Researcher: The target is a putative mercury ion binding protein from Bacillota, possibly just one domain of it: MTTVKIAGMSCNHCVMGVKKALSAIPGIENLQVEIGAARLEGNVDLEAVKRAIEEEGYEVVEVA

The starting design is an antibody Fv: VH: QVQLKESGPGLVAPSQSLSITCTVSGFSFTLLAHHWVRQPPGKGLEWLGIIDVKDDKYYDSALMSRLSISKDNSKSQVFLKMNSLQSTDTAMYYCASTLRIADGAEDYWGQGTLVTVSA VL: DVLMTQTPLSLPVSLGDQASISCRSSQILQDDNGISYLEWYLQKPGQSPKLLIYKASNRASGVPDRFSGSGSGTDFTLKISGVEAEDLGVYYCFQFLFELGTFGGGTQLEIK

The two are predicted to dock like this:
Amino acid sequence: MTTVKIAGMSCNHCVMGVKKALSAIPGIENLQVEIGAARLEGNVDLEAVKRAIEEEGYEVVEVA
Amino acid sequence: QVQLKESGPGLVAPSQSLSITCTVSGFSFTLLAHHWVRQPPGKGLEWLGIIDVKDDKYYDSALMSRLSISKDNSKSQVFLKMNSLQSTDTAMYYCASTLRIADGAEDYWGQGTLVTVSA
Amino acid sequence: DVLMTQTPLSLPVSLGDQASISCRSSQILQDDNGISYLEWYLQKPGQSPKLLIYKASNRASGVPDRFSGSGSGTDFTLKISGVEAEDLGVYYCFQFLFELGTFGGGTQLEIK
Repeated sequence: MTTVKIAGMSCNHCVMGVKKALSAIPGIENLQVEIGAARLEGNVDLEAVKRAIEEEGYEVVEVA
Repeated sequence: QVQLKESGPGLVAPSQSLSITCTVSGFSFTLLAHHWVRQPPGKGLEWLGIIDVKDDKYYDSALMSRLSISKDNSKSQVFLKMNSLQSTDTAMYYCASTLRIADGAEDYWGQGTLVTVSA
Repeated sequence: DVLMTQTPLSLPVSLGDQASISCRSSQILQDDNGISYLEWYLQKPGQSPKLLIYKASNRASGVPDRFSGSGSGTDFTLKISGVEAEDLGVYYCFQFLFELGTFGGGTQLEIK
């Protein structure tokens, strides 16, 4: 389980945008997105995850 | 350290337009969502609308035909415009900037600016 | 639209008492992950609103632990243990899950 903390999300519309962007990345399993975080499992390229989130206009503030 | 200040017209005649500017200082303006909220004298808080990080805008459904929210990132300013004012639009108008992270929340509110719509 | 109903409208208390304020929404405020996006605000006399609770139960920074939020779905409660004079004012619940924000009608906490 990897948690990516995200700044700039405010409502369900933001959640749907991040879900869509991350769903295109191979290797992600069990994707869950909430206001302020994405939680994911699998053998995941975290730099690709960060880039996808930042291309949506948000900021990754922590990966744990 | 983040400070918000509303600047508005004070007194406005019925049927005219309202313009309020919110100036945000002391933080990275572009990472915040910006809400407008009003409070008629002696009454509760009423949410008016938001402009988010991606410039998406959402408005109260009853007021959306009269509202416009915009921002200027270079000046760190958020704008509210409301058309066709009536006496029931008399209220204290607040801007509020918000940050939400999974395990944290920050709210920054201005002191408000009173707008009186007088016949 | 989401309706937010607060009870009671006015809550007289003695200092040191526990206070309990209810907020009910007309729609479930819970996301697919089971997280409820309900916030509580306090507006003290002459001041701007201040965030107390986010995600139904998380205290905002600097908020004393005598404030606790609970509930999920449509029914939410704010409790204040050992009410102090600085807690007096109007409490609002708020939601912004569905791109349209809604405040409750407010609950005035006042001395008995």

Where does it sit?

Modeller: It covers the target's Gly8 to Cys11 loop, helix residues Asn12, His13 and Lys19, and the Val33 to Gly36 stretch, also reaching Lys5, Ala7 and residues from Glu56 to Val61. All structures and binding effects here are computed, not measured. Antibody residues are marked HC for heavy chain or LC for light, and numbered sequentially along each chain. Unmarked residues are the target's.

Researcher: Is the design with HC Leu99Ala, HC Ala105Val and LC Leu97Phe a worse binder than the start?

Modeller: Yes, it is predicted to bind worse. In CDR-H3, HC Ala99 loses the leucine's contact with Ala7, and HC 105 makes no steady contact either way. In CDR-L3, LC Phe97 keeps the backbone hydrogen bond to Asn12 and adds packing there. Elsewhere, HC Lys54 loses its salt bridge to Glu56, and LC Glu99 its hold on Cys11 and the His13 backbone. No single mutation can be blamed.

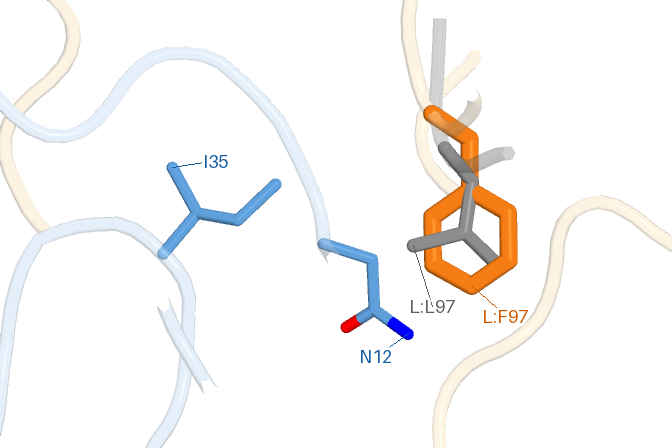
LC Leu97Phe near Asn12 and Ile35, with the old side chain gray, the new one orange and target residues blue. Here and below, any dashes link polar atoms that lie close in one sampled model; a bond that most other predictions lack is treated as absent in the text.

Researcher: Is a design with HC Leu31Ser, LC Asp31Thr and LC Ile35Asn worth synthesizing for tighter binding?

Modeller: No, it is expected to bind worse. In CDR-H1 and CDR-L1, HC Ser31 and LC Asn35 replace packing against Glu59 and Glu34, respectively, with hydrogen bonds. LC 31 stays marginal, grazing Asn12 instead of Glu34. Exposed hydrogen bonds compete with water and may not repay the lost packing.

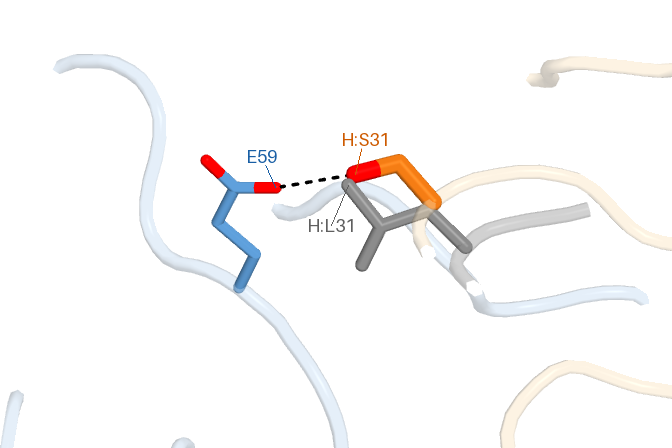
HC Leu31Ser beside Glu59.

Researcher: Do HC Val53Ala, LC Asn33Ala and LC Glu99Asp improve complementarity?

Modeller: No, modelled binding worsens. HC Ala53, in CDR-H2, still meets Gly8, but LC Ala33 cannot make the asparagine's hydrogen bond to the Val33 backbone. The shorter LC Asp99 stays against His13, leaves Cys11 and shifts its hydrogen bond from the His13 backbone to that of Asn12. Losing the Val33 bond is one plausible cost.

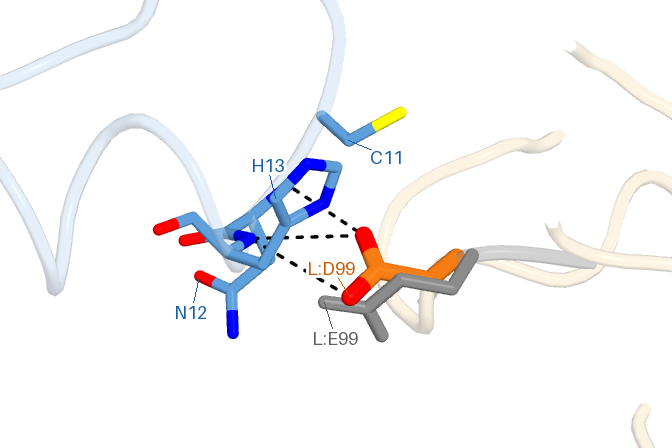
LC Glu99Asp with Cys11, Asn12 and His13.

Researcher: Does HC Ala33Asn make a worse binder?

Modeller: No, it is predicted to bind better and becomes the best design so far. The CDR-H1 alanine only brushes Ser10, whereas asparagine hydrogen-bonds to the Gly8 backbone. Glycine leaves its backbone accessible, which probably suits a small amide. LC Leu97 also gains packing against Asn12, though LC Glu99 loses its His13 hydrogen bond.

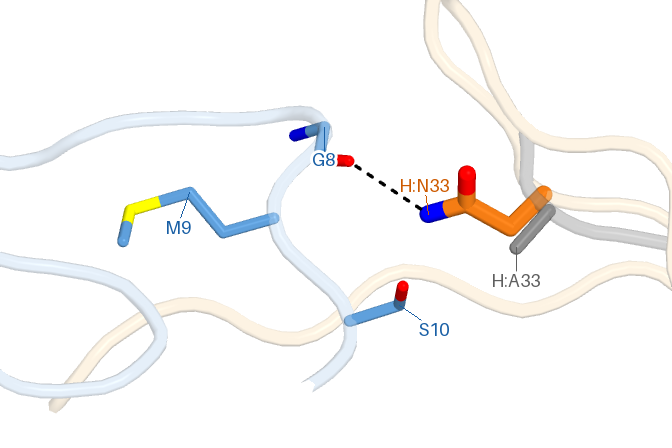
HC Ala33Asn beside Gly8, Met9 and Ser10.

Researcher: With that carried forward, is LC Leu97Phe worth making?

Modeller: Probably not, as predicted binding looks unchanged. Both residues lie against Asn12 and bond to it backbone to backbone, so the ring offers little new. The HC Lys54 salt bridge and the LC Glu99 contact with Cys11 drop out at no evident net cost.

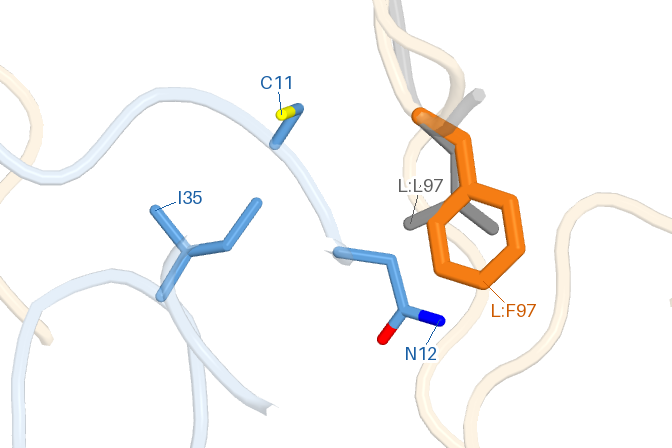
LC Leu97Phe with Cys11, Asn12 and Ile35.

Researcher: Does HC Asn33Tyr improve the fit?

Modeller: No, computed binding is far worse. Tyrosine rests against Ser10 but gives up the Gly8 hydrogen bond, and the HC Lys54 salt bridge goes too. Since alanine also lacks the Gly8 bond, the large drop suggests that the ring's bulk is an added problem.

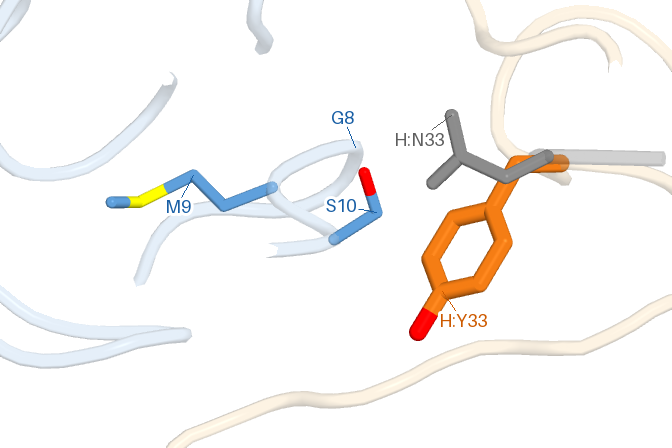
HC Asn33Tyr beside Gly8, Met9 and Ser10.

Researcher: Is binding weaker after LC Asp32Glu?

Modeller: No, it is predicted to be about the same. Either acid forms a salt bridge from CDR-L1 to Lys19, so the extra length seems to matter little.

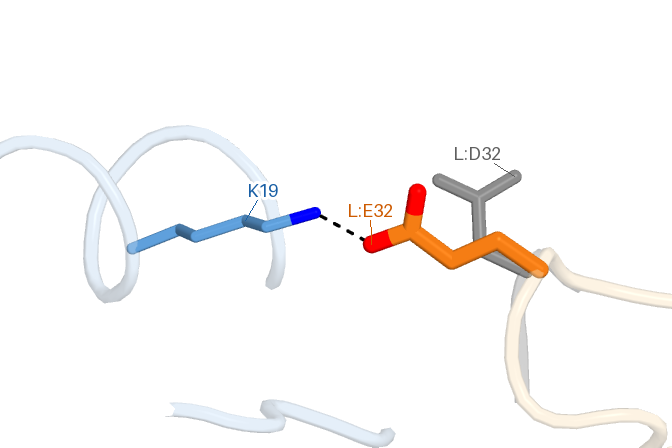
LC Asp32Glu facing Lys19.

Researcher: Would LC Tyr37Gln be worth synthesizing?

Modeller: No, it is expected to bind far worse. This CDR-L1 tyrosine both lies against Ile35 and hydrogen-bonds to its backbone. Glutamine keeps only the packing, probably lacking the ring's rigid reach. LC Asp32 also loses its Lys19 salt bridge, and HC Lys54 its packing against Glu56.

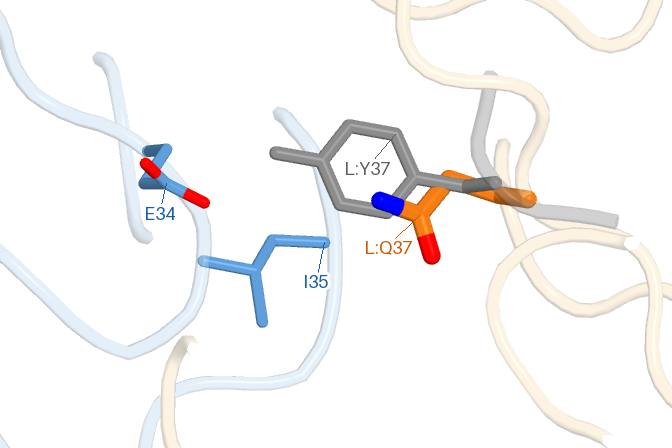
LC Tyr37Gln beside Glu34 and Ile35.

Researcher: Do HC Arg100Gly, LC Tyr37Lys and LC Leu97Met improve complementarity?

Modeller: No, predicted binding is far worse, and the complex cannot be placed reliably, so the new contacts are unknown. Beforehand, HC Arg100 in CDR-H3 skims Ile6, Met9, Ile35 and Gly36, while the other two hold Ile35 and Asn12. Losing the tyrosine is a likely contributor, though glycine could also loosen the loop.

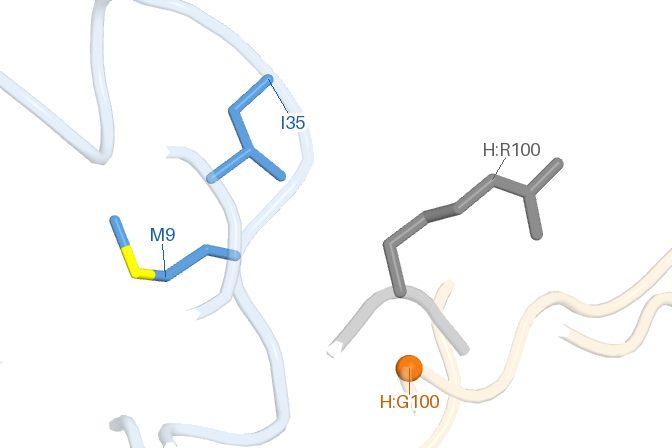
HC Arg100Gly near Met9 and Ile35, with the variant laid onto the earlier design's pose.

Researcher: Does LC Tyr37Asn weaken binding?

Modeller: Yes, the prediction is worse. Asparagine hardly reaches Ile35 and makes no bond to its backbone, and the HC Lys54 salt bridge disappears. Neither amide replaces tyrosine, though the contacts don't explain why glutamine fares worse.

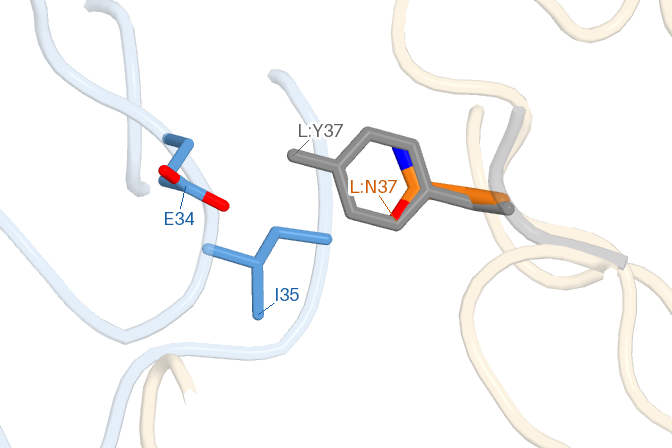
LC Tyr37Asn beside Glu34 and Ile35.

Researcher: Is a design combining LC Asp32Glu, LC Phe96His and LC Leu97Phe worth making?

Modeller: Likely yes. It is predicted to bind better and becomes the best design so far. In CDR-L3, LC His96 trades the phenylalanine's packing against Ser10 and Cys11 for a hydrogen bond to the Ser10 backbone. LC Glu32 adds packing to its Lys19 salt bridge, and LC Phe97 keeps the Asn12 contacts. HC Lys54 gains Gly57 but loses its salt bridge, HC Arg100 settles against Ile35, and HC Ile101 takes over Ala7 from HC Leu99. The other two mutations are neutral alone, which points to histidine, but it is never tested separately.

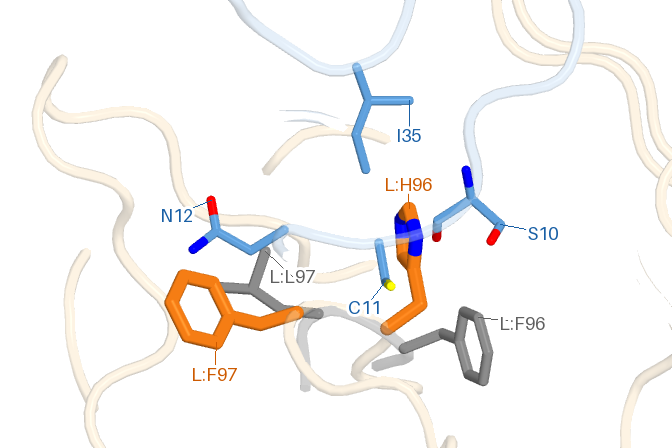
LC Leu97Phe and LC Phe96His with Ser10, Cys11, Asn12 and Ile35.

Researcher: Keeping those three, does LC Glu99Met improve the fit?

Modeller: No, modelled binding is essentially unchanged. Methionine lies against Cys11 and His13 just as glutamate does, suggesting that this CDR-L3 position needs no charge.

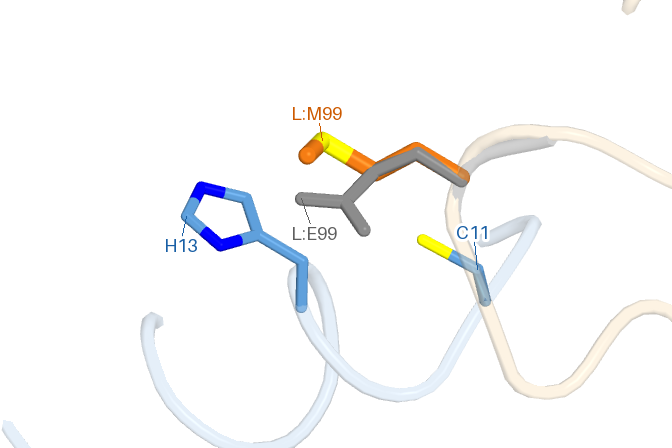
LC Glu99Met with Cys11 and His13.

Researcher: Is the binder worse after HC Asn33Val, HC Lys54Ala and LC Phe97His?

Modeller: Yes, it is predicted to bind worse. HC Val33 touches Gly8 and Ser10, but its side chain cannot hydrogen-bond. HC Ala54, in CDR-H2, keeps Gly57 and loses Tyr58. LC His97 preserves the Asn12 contacts, so the heavy chain changes are the likelier causes.

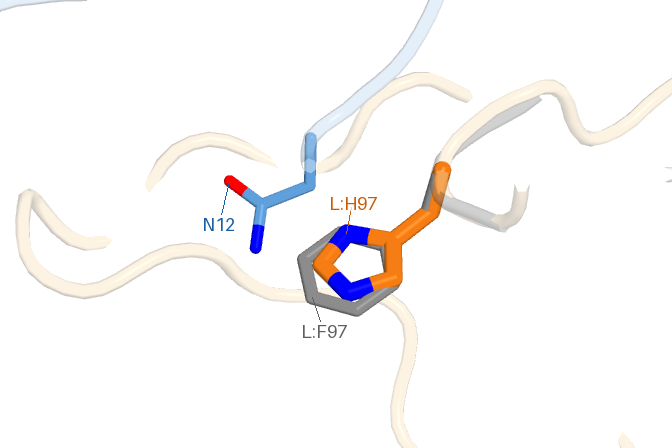
LC Phe97His beside Asn12.

Researcher: Should I synthesize a design with HC Ile50His, LC His96Trp and LC Phe97Ala?

Modeller: No, it is expected to bind far worse. HC 50, in CDR-H2, only grazes Ser10 either way. LC Trp96 presses against Ser10 and Ile35 without the hydrogen bond, and LC Ala97 loses both packing and backbone pairing with Asn12. Other contacts reshuffle, including a restored HC Lys54 salt bridge and lost HC Arg100 packing. CDR-L3 may be displaced, since alanine could in principle keep a backbone bond.

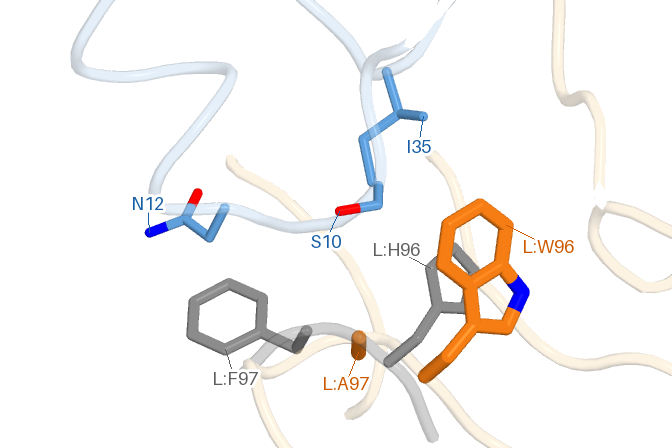
LC His96Trp and LC Phe97Ala with Ser10, Asn12 and Ile35.

Researcher: Do HC Ile101Val, LC Glu32Phe and LC Tyr37Lys make a more complementary surface?

Modeller: No, computed binding is far worse, with no trustworthy arrangement to read contacts from. The original residues engage Ala7 and Val61 from CDR-H3, and Lys19 and Ile35 from CDR-L1. Both designs that lose their pose share LC Tyr37Lys, making it a suspect, though it never appears alone.

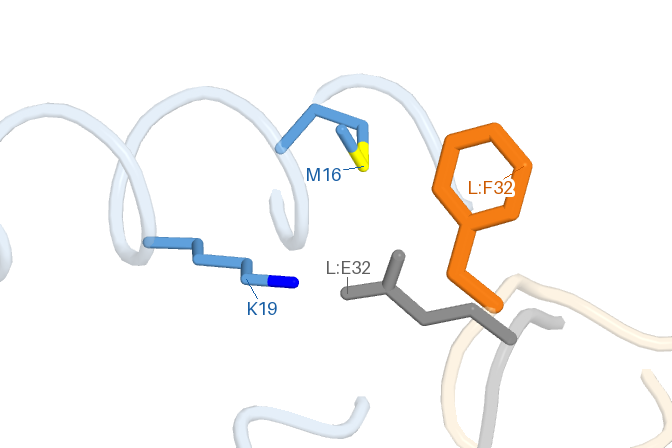
LC Glu32Phe near Met16 and Lys19, with the variant laid onto the earlier design's pose.

Researcher: Does LC Glu32Thr make a worse binder?

Modeller: No, predicted binding is about the same. Threonine gives up the salt bridge and scarcely reaches Lys19. That charge pair seems to contribute little, perhaps because water solvates both partners well.

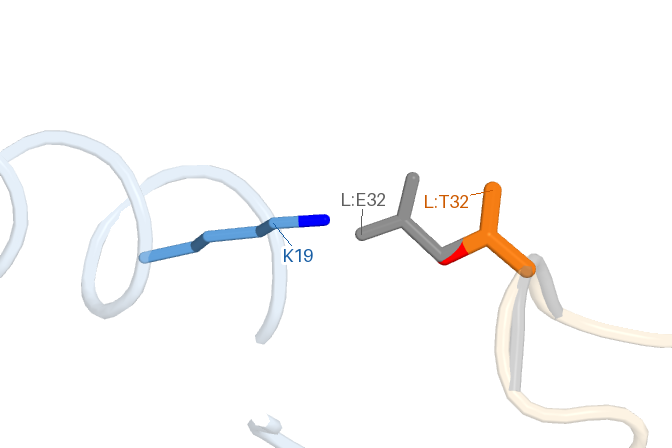
LC Glu32Thr facing Lys19.

Researcher: Is HC Arg100Leu worth making?

Modeller: Probably not, as no real change in binding is predicted. Leucine sits against Ile35 as arginine does, and HC Leu99 regains Ala7. Hydrocarbon contact apparently suffices here.

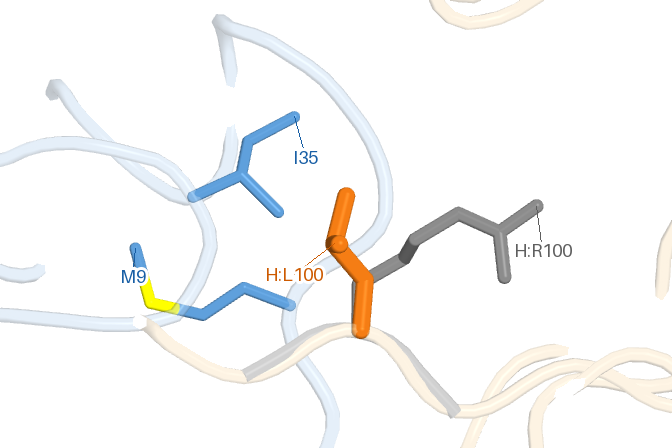
HC Arg100Leu with Met9 and Ile35.

Researcher: Does HC Arg100Lys improve complementarity?

Modeller: No, modelled binding stays about level. Lysine also rests against Ile35, probably through the aliphatic stretch that all three residues offer.

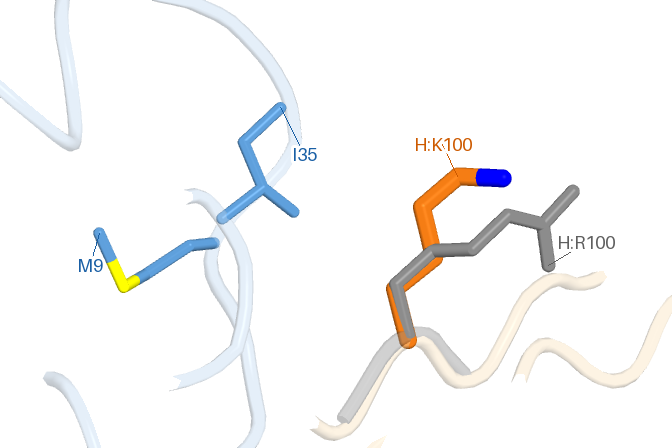
HC Arg100Lys with Met9 and Ile35.

Researcher: Which design is best overall?

Modeller: The one carrying HC Ala33Asn, LC Asp32Glu, LC Phe96His and LC Leu97Phe. It is predicted to bind far better than the start, with a confidently modelled interface: VH: QVQLKESGPGLVAPSQSLSITCTVSGFSFTLLNHHWVRQPPGKGLEWLGIIDVKDDKYYDSALMSRLSISKDNSKSQVFLKMNSLQSTDTAMYYCASTLRIADGAEDYWGQGTLVTVSA VL: DVLMTQTPLSLPVSLGDQASISCRSSQILQDENGISYLEWYLQKPGQSPKLLIYKASNRASGVPDRFSGSGSGTDFTLKISGVEAEDLGVYYCFQHFFELGTFGGGTQLEIK

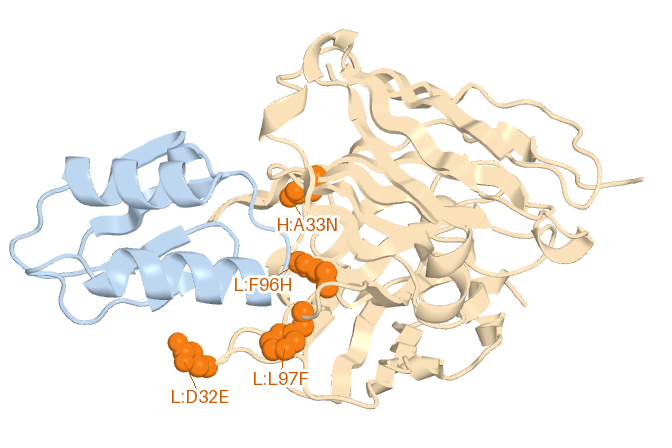
The final complex, with the target pale blue, the binder pale orange and side chains that differ from the start as orange spheres.

Researcher: What does this target want from a binder?

Modeller: The predictions favor hydrogen bonds to its exposed backbone. The clearest cases are tyrosine at LC 37, which both bonds to and covers Ile35, and asparagine at HC 33 for Gly8. Evidence from combined mutations also supports histidine at LC 96 for Ser10, asparagine at LC 33 for Val33, and a sizeable residue such as leucine or phenylalanine at LC 97 for Asn12.

Charge appears less important. LC 32 accepts aspartate, glutamate or threonine, LC 99 glutamate or methionine, and HC 100 arginine, lysine or leucine. The predictions argue against replacing LC Tyr37 or putting a bulky ring at HC 33, and more tentatively against tryptophan at LC 96 or trading the packing at HC 31 and LC 35 for polar contacts.